Engineer: What surface does this 79-residue minibinder cover? The target is a polyketide cyclase/dehydrase/lipid transport protein from Pseudonocardiaceae.

Target: MIAVERSFAVATQLPTVVGYLTDWGNSREWDPGTVTCTKISDGPVGLGTEWRNALRLLHRTVIVDFRLEHLDDDRLVFSGRNRGATSTDTITCTPRDGGGTSIHYDSVVHLHRLARLASPLLRREFERIGDELIGQMTAALERQV

Starting binder: MESPEERRRRKEEAARETLEEHSAVFDLILENYNILARRARRNGGGADEETRELLAELQENLEMLRRYLGEDMAEIEAM

Predicted complex (target, then binder):
Amino acid sequence: MIAVERSFAVATQLPTVVGYLTDWGNSREWDPGTVTCTKISDGPVGLGTEWRNALRLLHRTVIVDFRLEHLDDDRLVFSGRNRGATSTDTITCTPRDGGGTSIHYDSVVHLHRLARLASPLLRREFERIGDELIGQMTAALERQV
Amino acid sequence: MESPEERRRRKEEAARETLEEHSAVFDLILENYNILARRARRNGGGADEETRELLAELQENLEMLRRYLGEDMAEIEAM
Repeated sequence: MIAVERSFAVATQLPTVVGYLTDWGNSREWDPGTVTCTKISDGPVGLGTEWRNALRLLHRTVIVDFRLEHLDDDRLVFSGRNRGATSTDTITCTPRDGGGTSIHYDSVVHLHRLARLASPLLRREFERIGDELIGQMTAALERQV
Repeated sequence: MESPEERRRRKEEAARETLEEHSAVFDLILENYNILARRARRNGGGADEETRELLAELQENLEMLRRYLGEDMAEIEAM
């Protein structure tokens, strides 16, 4: 199991943060690891929406299918899956005194079978991505009005 | 009910998929091991303890994967 979490603050107001992050299609703008993200389910973005992401991890392109599992005013949960792994990304938002939003991003990845032997490399890669994510997501969110 | 020939084809397909999966994991680890080892040598051989521990763990995992790949190949050859 790989667990990575980051907490940071952005100037963007909470409803705008949640609205922007609910559309996982925006992840190309804020996730350093995402190359492409394509919606694969029908209908508007909402609970149960699915996307297919091409991720760049350890110099490889990895395909992961994501699904929006939980959606409320201040909390989002996305699941990810492919043959070698499942993941859960939980984004929890809290309004800040004086304006803006505090964001807690928690990612848990379970590797299956022999993919577990890549765990030391993937842990290092996800920690690096988590560090870069703070700046990228902040910039993307603060471009929203 | 599955015929003996259908069962054989299914087993061969599964065995080849397993080999491909294990090979992909091996290649991934090996490429990154080589990148890390090259960087460590460039720093005058003075890799820090974290890097040395990572390289040792990756080497152990590569040895384990080599064993699994050998088993995968033997299974396919026995079919």

Analyst: Two binder helices cover a hydrophobic stretch of the target, including L114, L117, P120 and L121, and the neighbouring L58, H59 and R60. All structures and binding changes here are computed predictions, not laboratory measurements. Each variant builds on the best design so far, the parent.

Engineer: Binder E50 grazes target R124, and E57 rests on target P120. Would E50D with E57F improve on the parent?

Analyst: No, a large setback is predicted. D50 has no stable contact, while F57 keeps target P120. Binder I29 and L65 lose some packing, suggesting a shifted fit.

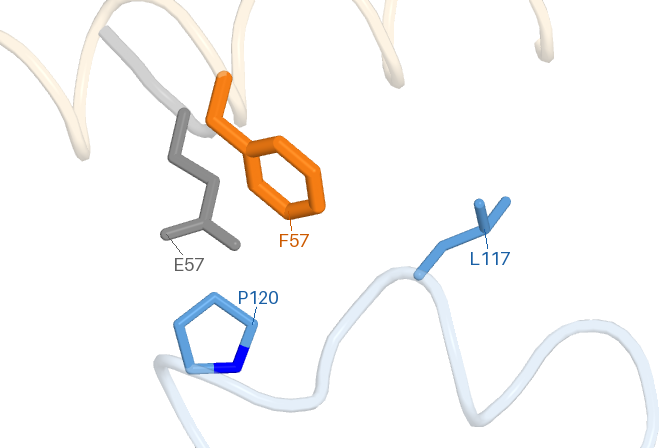
E57F beside target L117 and P120, with the old side chain gray, the new orange and target residues blue. These views use one predicted model apiece and draw its polar contacts as dashes; the text goes by what most predictions agree on, which may be fewer bonds.

Engineer: Binder E17 brushes target R83, and L28 lies against target L58 and R60. Does E17D with L28V gain or lose affinity?

Analyst: It gains predicted affinity and becomes the parent. V28 keeps both partners and D17 has no steady one, so the contacts leave the gain unexplained.

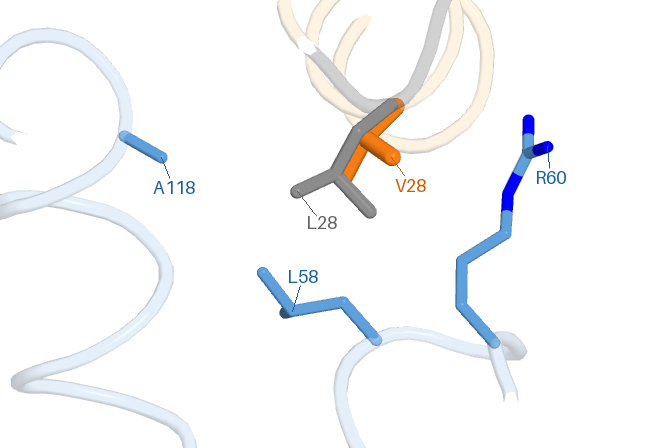
L28V with target L58, R60 and A118.

Engineer: Binder V28 touches target L58 and R60, while N32 hydrogen-bonds to target L58's backbone. Binder N32 and L58 meet target L121, and L65 covers target L114 and L117. Is binding lower or higher after V28D, N32W, L58T and L65Y?

Analyst: Predicted binding is far lower, with no reliable pose. Adding polar groups against the target's leucines may be costly.

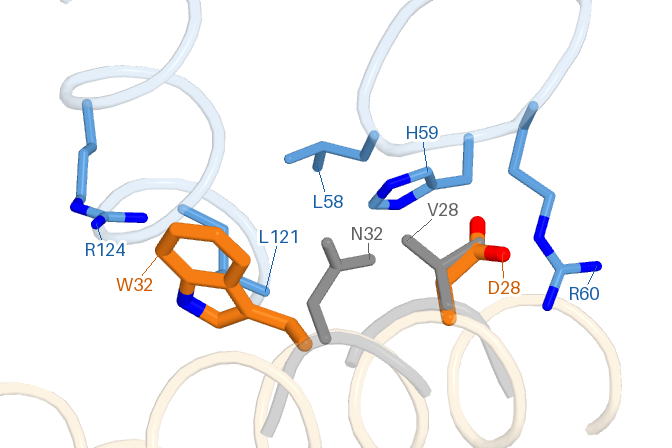
N32W and V28D overlaid on the earlier pose, near target L58, R60 and L121.

Engineer: Binder I29 contacts target L117, A118 and L121, and N61 bonds to L117's backbone. Up, down or flat for I29V with N61S?

Analyst: Down, by prediction. S61 keeps the bond, but V29 reaches only target A118, and binder V25 loses target L114. Valine may be too short here.

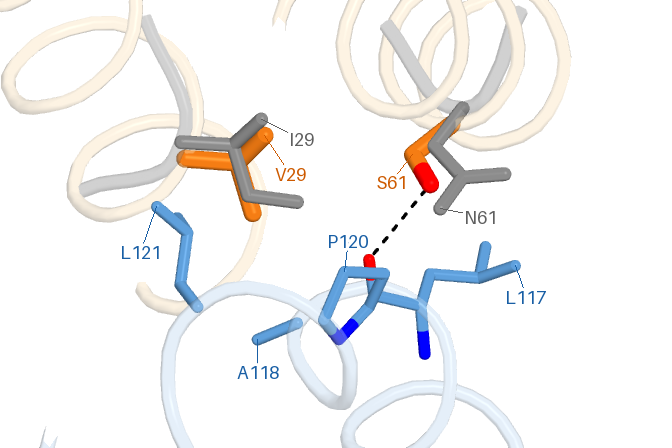
I29V and N61S with target L117, A118 and L121.

Engineer: Binder L54 meets target P120 and R124; binder L58, M64 and Y68 meet target L121, L117 and L114, respectively. Gain, loss or no change from L54Y, L58H, M64H and Y68F?

Analyst: A large predicted loss, with the binder's placement uncertain. The more polar histidines probably suit those leucines poorly, though no substitution is isolated.

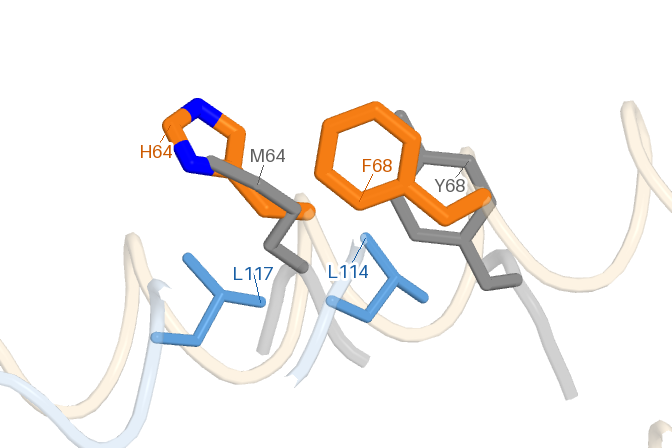
Y68F and M64H overlaid on the earlier pose, near target L114 and L117.

Engineer: Binder N61 bonds to target L117, and Y68 leans on target L114. Would N61R with Y68R be an improvement?

Analyst: No, a predicted setback. R61 bonds to the backbones of target R116 and L117, but R68 only skims target L114, and binder L65 loses it. That lost packing may outweigh the added bond.

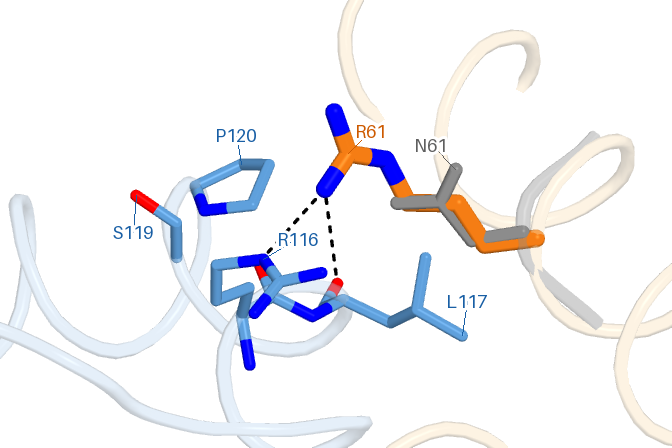
N61R with target R116, L117 and P120.

Engineer: Binder V28 sits against target L58 and R60, while L36 grazes target L121 and R124. Does V28T with L36M lose or gain affinity?

Analyst: It loses heavily in the prediction, leaving no dependable pose. Threonine resembles valine in shape, so its hydroxyl may be unwelcome, though L36M could contribute.

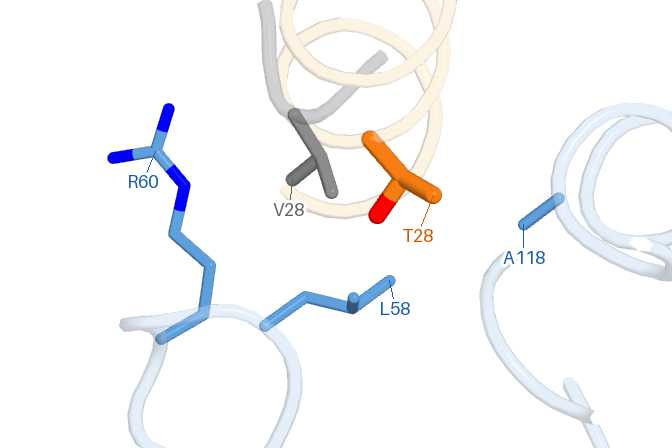
V28T with target L58, R60 and A118.

Engineer: Binder I35 touches target H59, while M64, L65 and Y68 together cover target L114 and L117. Is binding lower or higher after I35H, M64V, L65P and Y68E?

Analyst: Much lower, as modelled. H35 loses target H59, P65 loses target L114, and binder D27 and I29 shed contacts, despite a new salt bridge from binder D72 to target R113. Proline plausibly distorts the second helix.

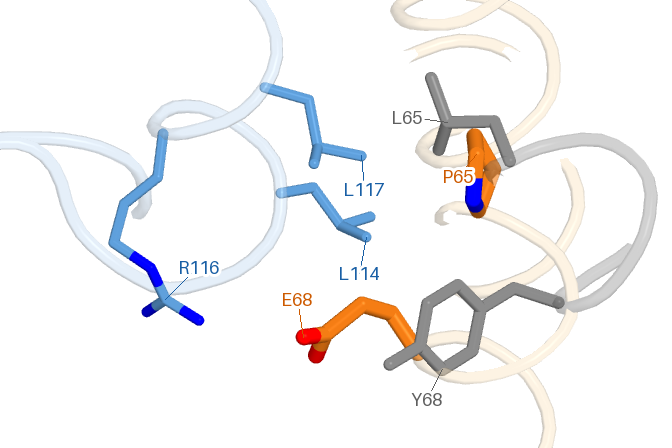
L65P and Y68E with target L114, R116 and L117.

Engineer: Binder N32 bonds to target L58's backbone, and Y68 contacts target L114. Up, down or flat with N32Q and Y68F?

Analyst: The prediction is down. Both keep their packing, but Q32 drops the hydrogen bond. Losing it with nothing in return may be the cost.

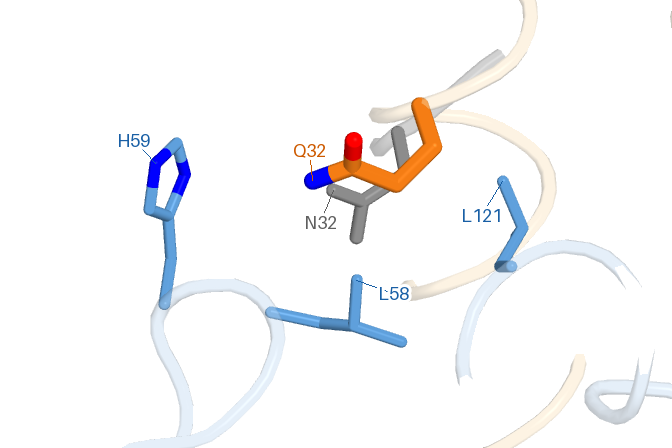
N32Q with target L58, H59 and L121.

Engineer: Binder D27's backbone bonds to target R60, N32 bonds to target L58, Y68 meets target L114, and Q59 has no lasting partner. Gain, loss or no change from D27S, N32Y, Q59K and Y68E?

Analyst: A predicted gain, so all four carry forward. S27 adds a hydrogen bond to target R60. Y32 trades the old bond for one to target H59, nestling against target L58, H59 and L121. E68 retains target L114, and K59 stays free. Binder E31 gains a bond to target H59 and E50 a salt bridge to target R124, though V25 loosens from target L114. The richer polar network probably helps, but no single substitution can take credit.

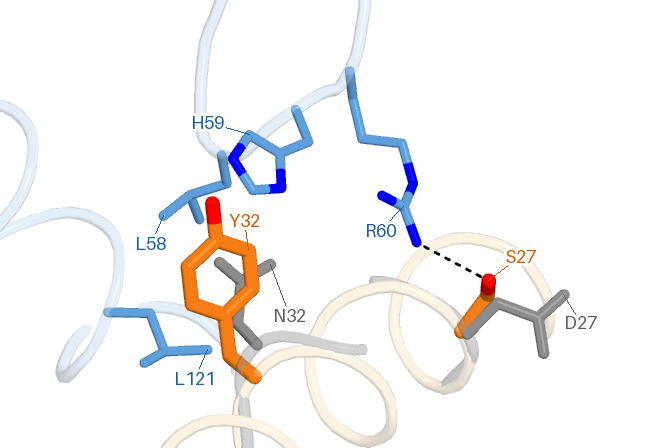
N32Y and D27S with target L58, H59, R60 and L121.

Engineer: Binder E31 now engages target H59 and R60, I35 brushes H59, L65 covers target L114 and L117, and A14 has no stable contact. Would A14L, E31S, I35K and L65F improve the new parent?

Analyst: No, a large predicted setback, without a trustworthy pose. Serine cannot keep the salt bridge to target R60, and phenylalanine may crowd the leucines.

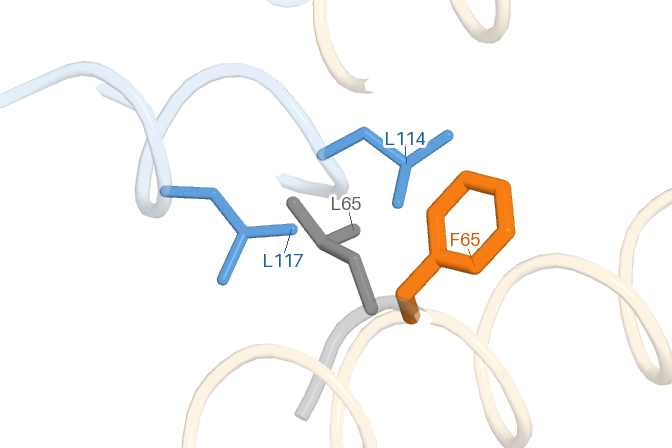
L65F with target L114 and L117.

Engineer: With those same target partners for binder E31 and L65, does E31L with L65E gain or lose affinity?

Analyst: Predicted affinity falls sharply, and the pose is unresolved. The likely problem is reversed chemistry: leucine faces a charge, and glutamate faces hydrophobic side chains.

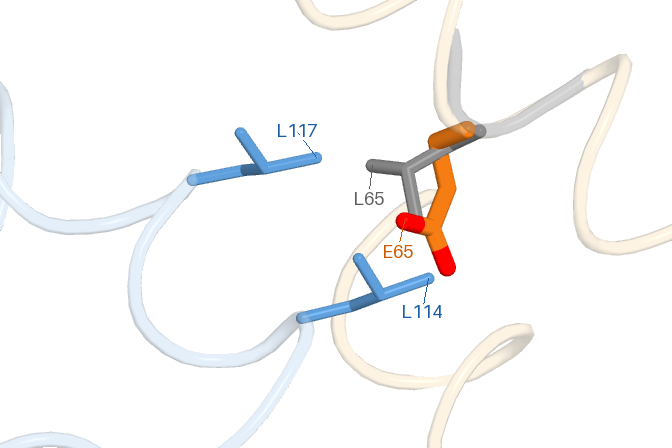
L65E overlaid on the earlier pose, near target L114 and L117.

Engineer: Binder E21 pairs with target R83 and R113, I29 meets target L117 and A118, Y32 bonds to target H59, and A14 is free. Is binding lower or higher after A14W, E21D, I29L and Y32V?

Analyst: Far lower, by prediction, with no convincing placement. The shorter D21 and V32 may fail to reach their partners.

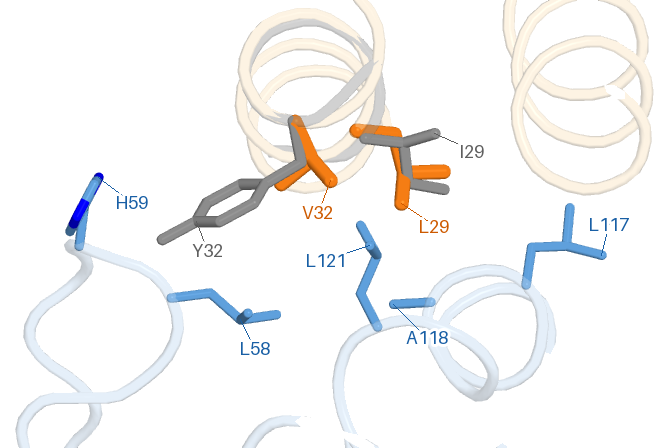
I29L and Y32V overlaid on the earlier pose, near target H59, L117 and A118.

Engineer: Binder E31 and Y32 both bond to target H59, and E31 also pairs with target R60. Up, down or flat for E31Q with Y32D?

Analyst: Steeply down, as modelled. Q31 only grazes target H59. D32 bonds to it but retains packing only with target L121. Binder S27's backbone bond and E50's salt bridge also disappear. Losing both the charge at 31 and the ring at 32 likely unravels this network.

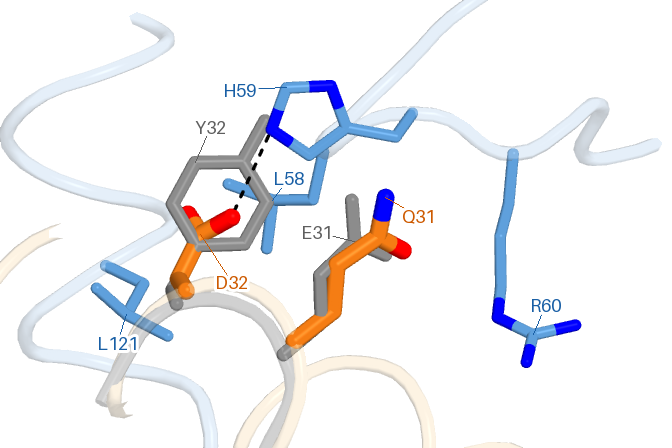
Y32D and E31Q with target L58, H59, R60 and L121.

Engineer: Binder E31, Y32 and, marginally, I35 touch target H59, while binder L58 meets target L121. Gain, loss or no change from E31D, Y32W, I35L and L58F?

Analyst: A large computed loss, with no reliable pose to inspect. These are chemically mild substitutions, which suggests that reach and shape matter too.

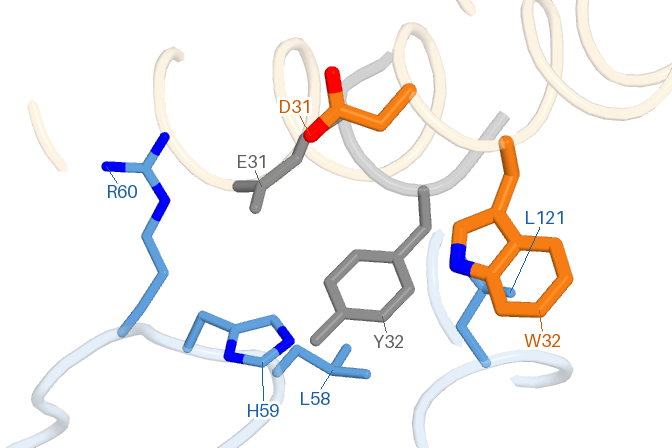
Y32W and E31D with target L58, H59, R60 and L121.

Engineer: Binder E21 pairs with target R83 and R113, and V25 skims target L114, A115 and A118. Binder L54 and E57 meet target R124 and P120, respectively. Would E21Q, V25A, L54V and E57I improve the parent?

Analyst: No, a large setback is predicted, and placement is uncertain. Removing E21's charge while shrinking two hydrophobic side chains may leave too little grip.

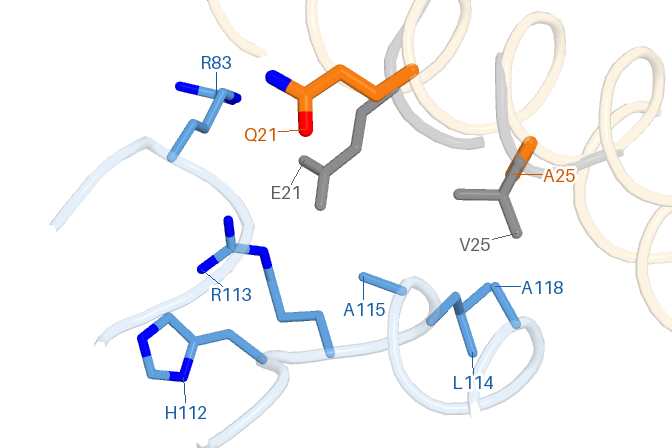
E21Q and V25A overlaid on the earlier pose, near target R83, R113 and L114.

Engineer: Which design is best overall?

Analyst: The predictions favor the one carrying E17D, D27S, L28V, N32Y, Q59K and Y68E: MESPEERRRRKEEAARDTLEEHSAVFSVILEYYNILARRARRNGGGADEETRELLAELKENLEMLRRELGEDMAEIEAM

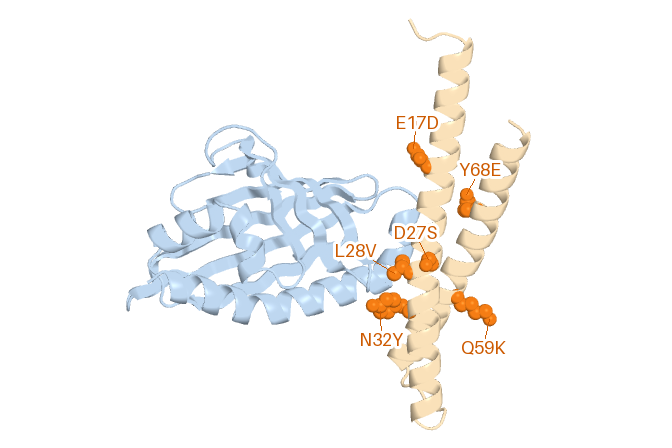
The final complex, with the target pale blue, the binder pale orange and side chains changed from the start as orange spheres.

Engineer: What does this target want from a binder?

Analyst: The predictions favor closely fitted hydrophobic side chains at binder V28, I29, L54, L58, M64 and L65, covering target L58 and the stretch from L114 to R124. They favor tyrosine at binder 32, packing while bonding to target H59, and hydrogen bonds from binder S27 to target R60 and binder N61 to target L117. Binder glutamates complement the arginines: E21 for target R83 and R113, E31 for target R60, and E50 for target R124.

They disfavor polar residues at binder 28 or 58, shortening 29, neutralizing or shortening 21 or 31, and proline, charge or aromatic bulk at 65. Every variant combines substitutions, so each of these preferences remains an inference.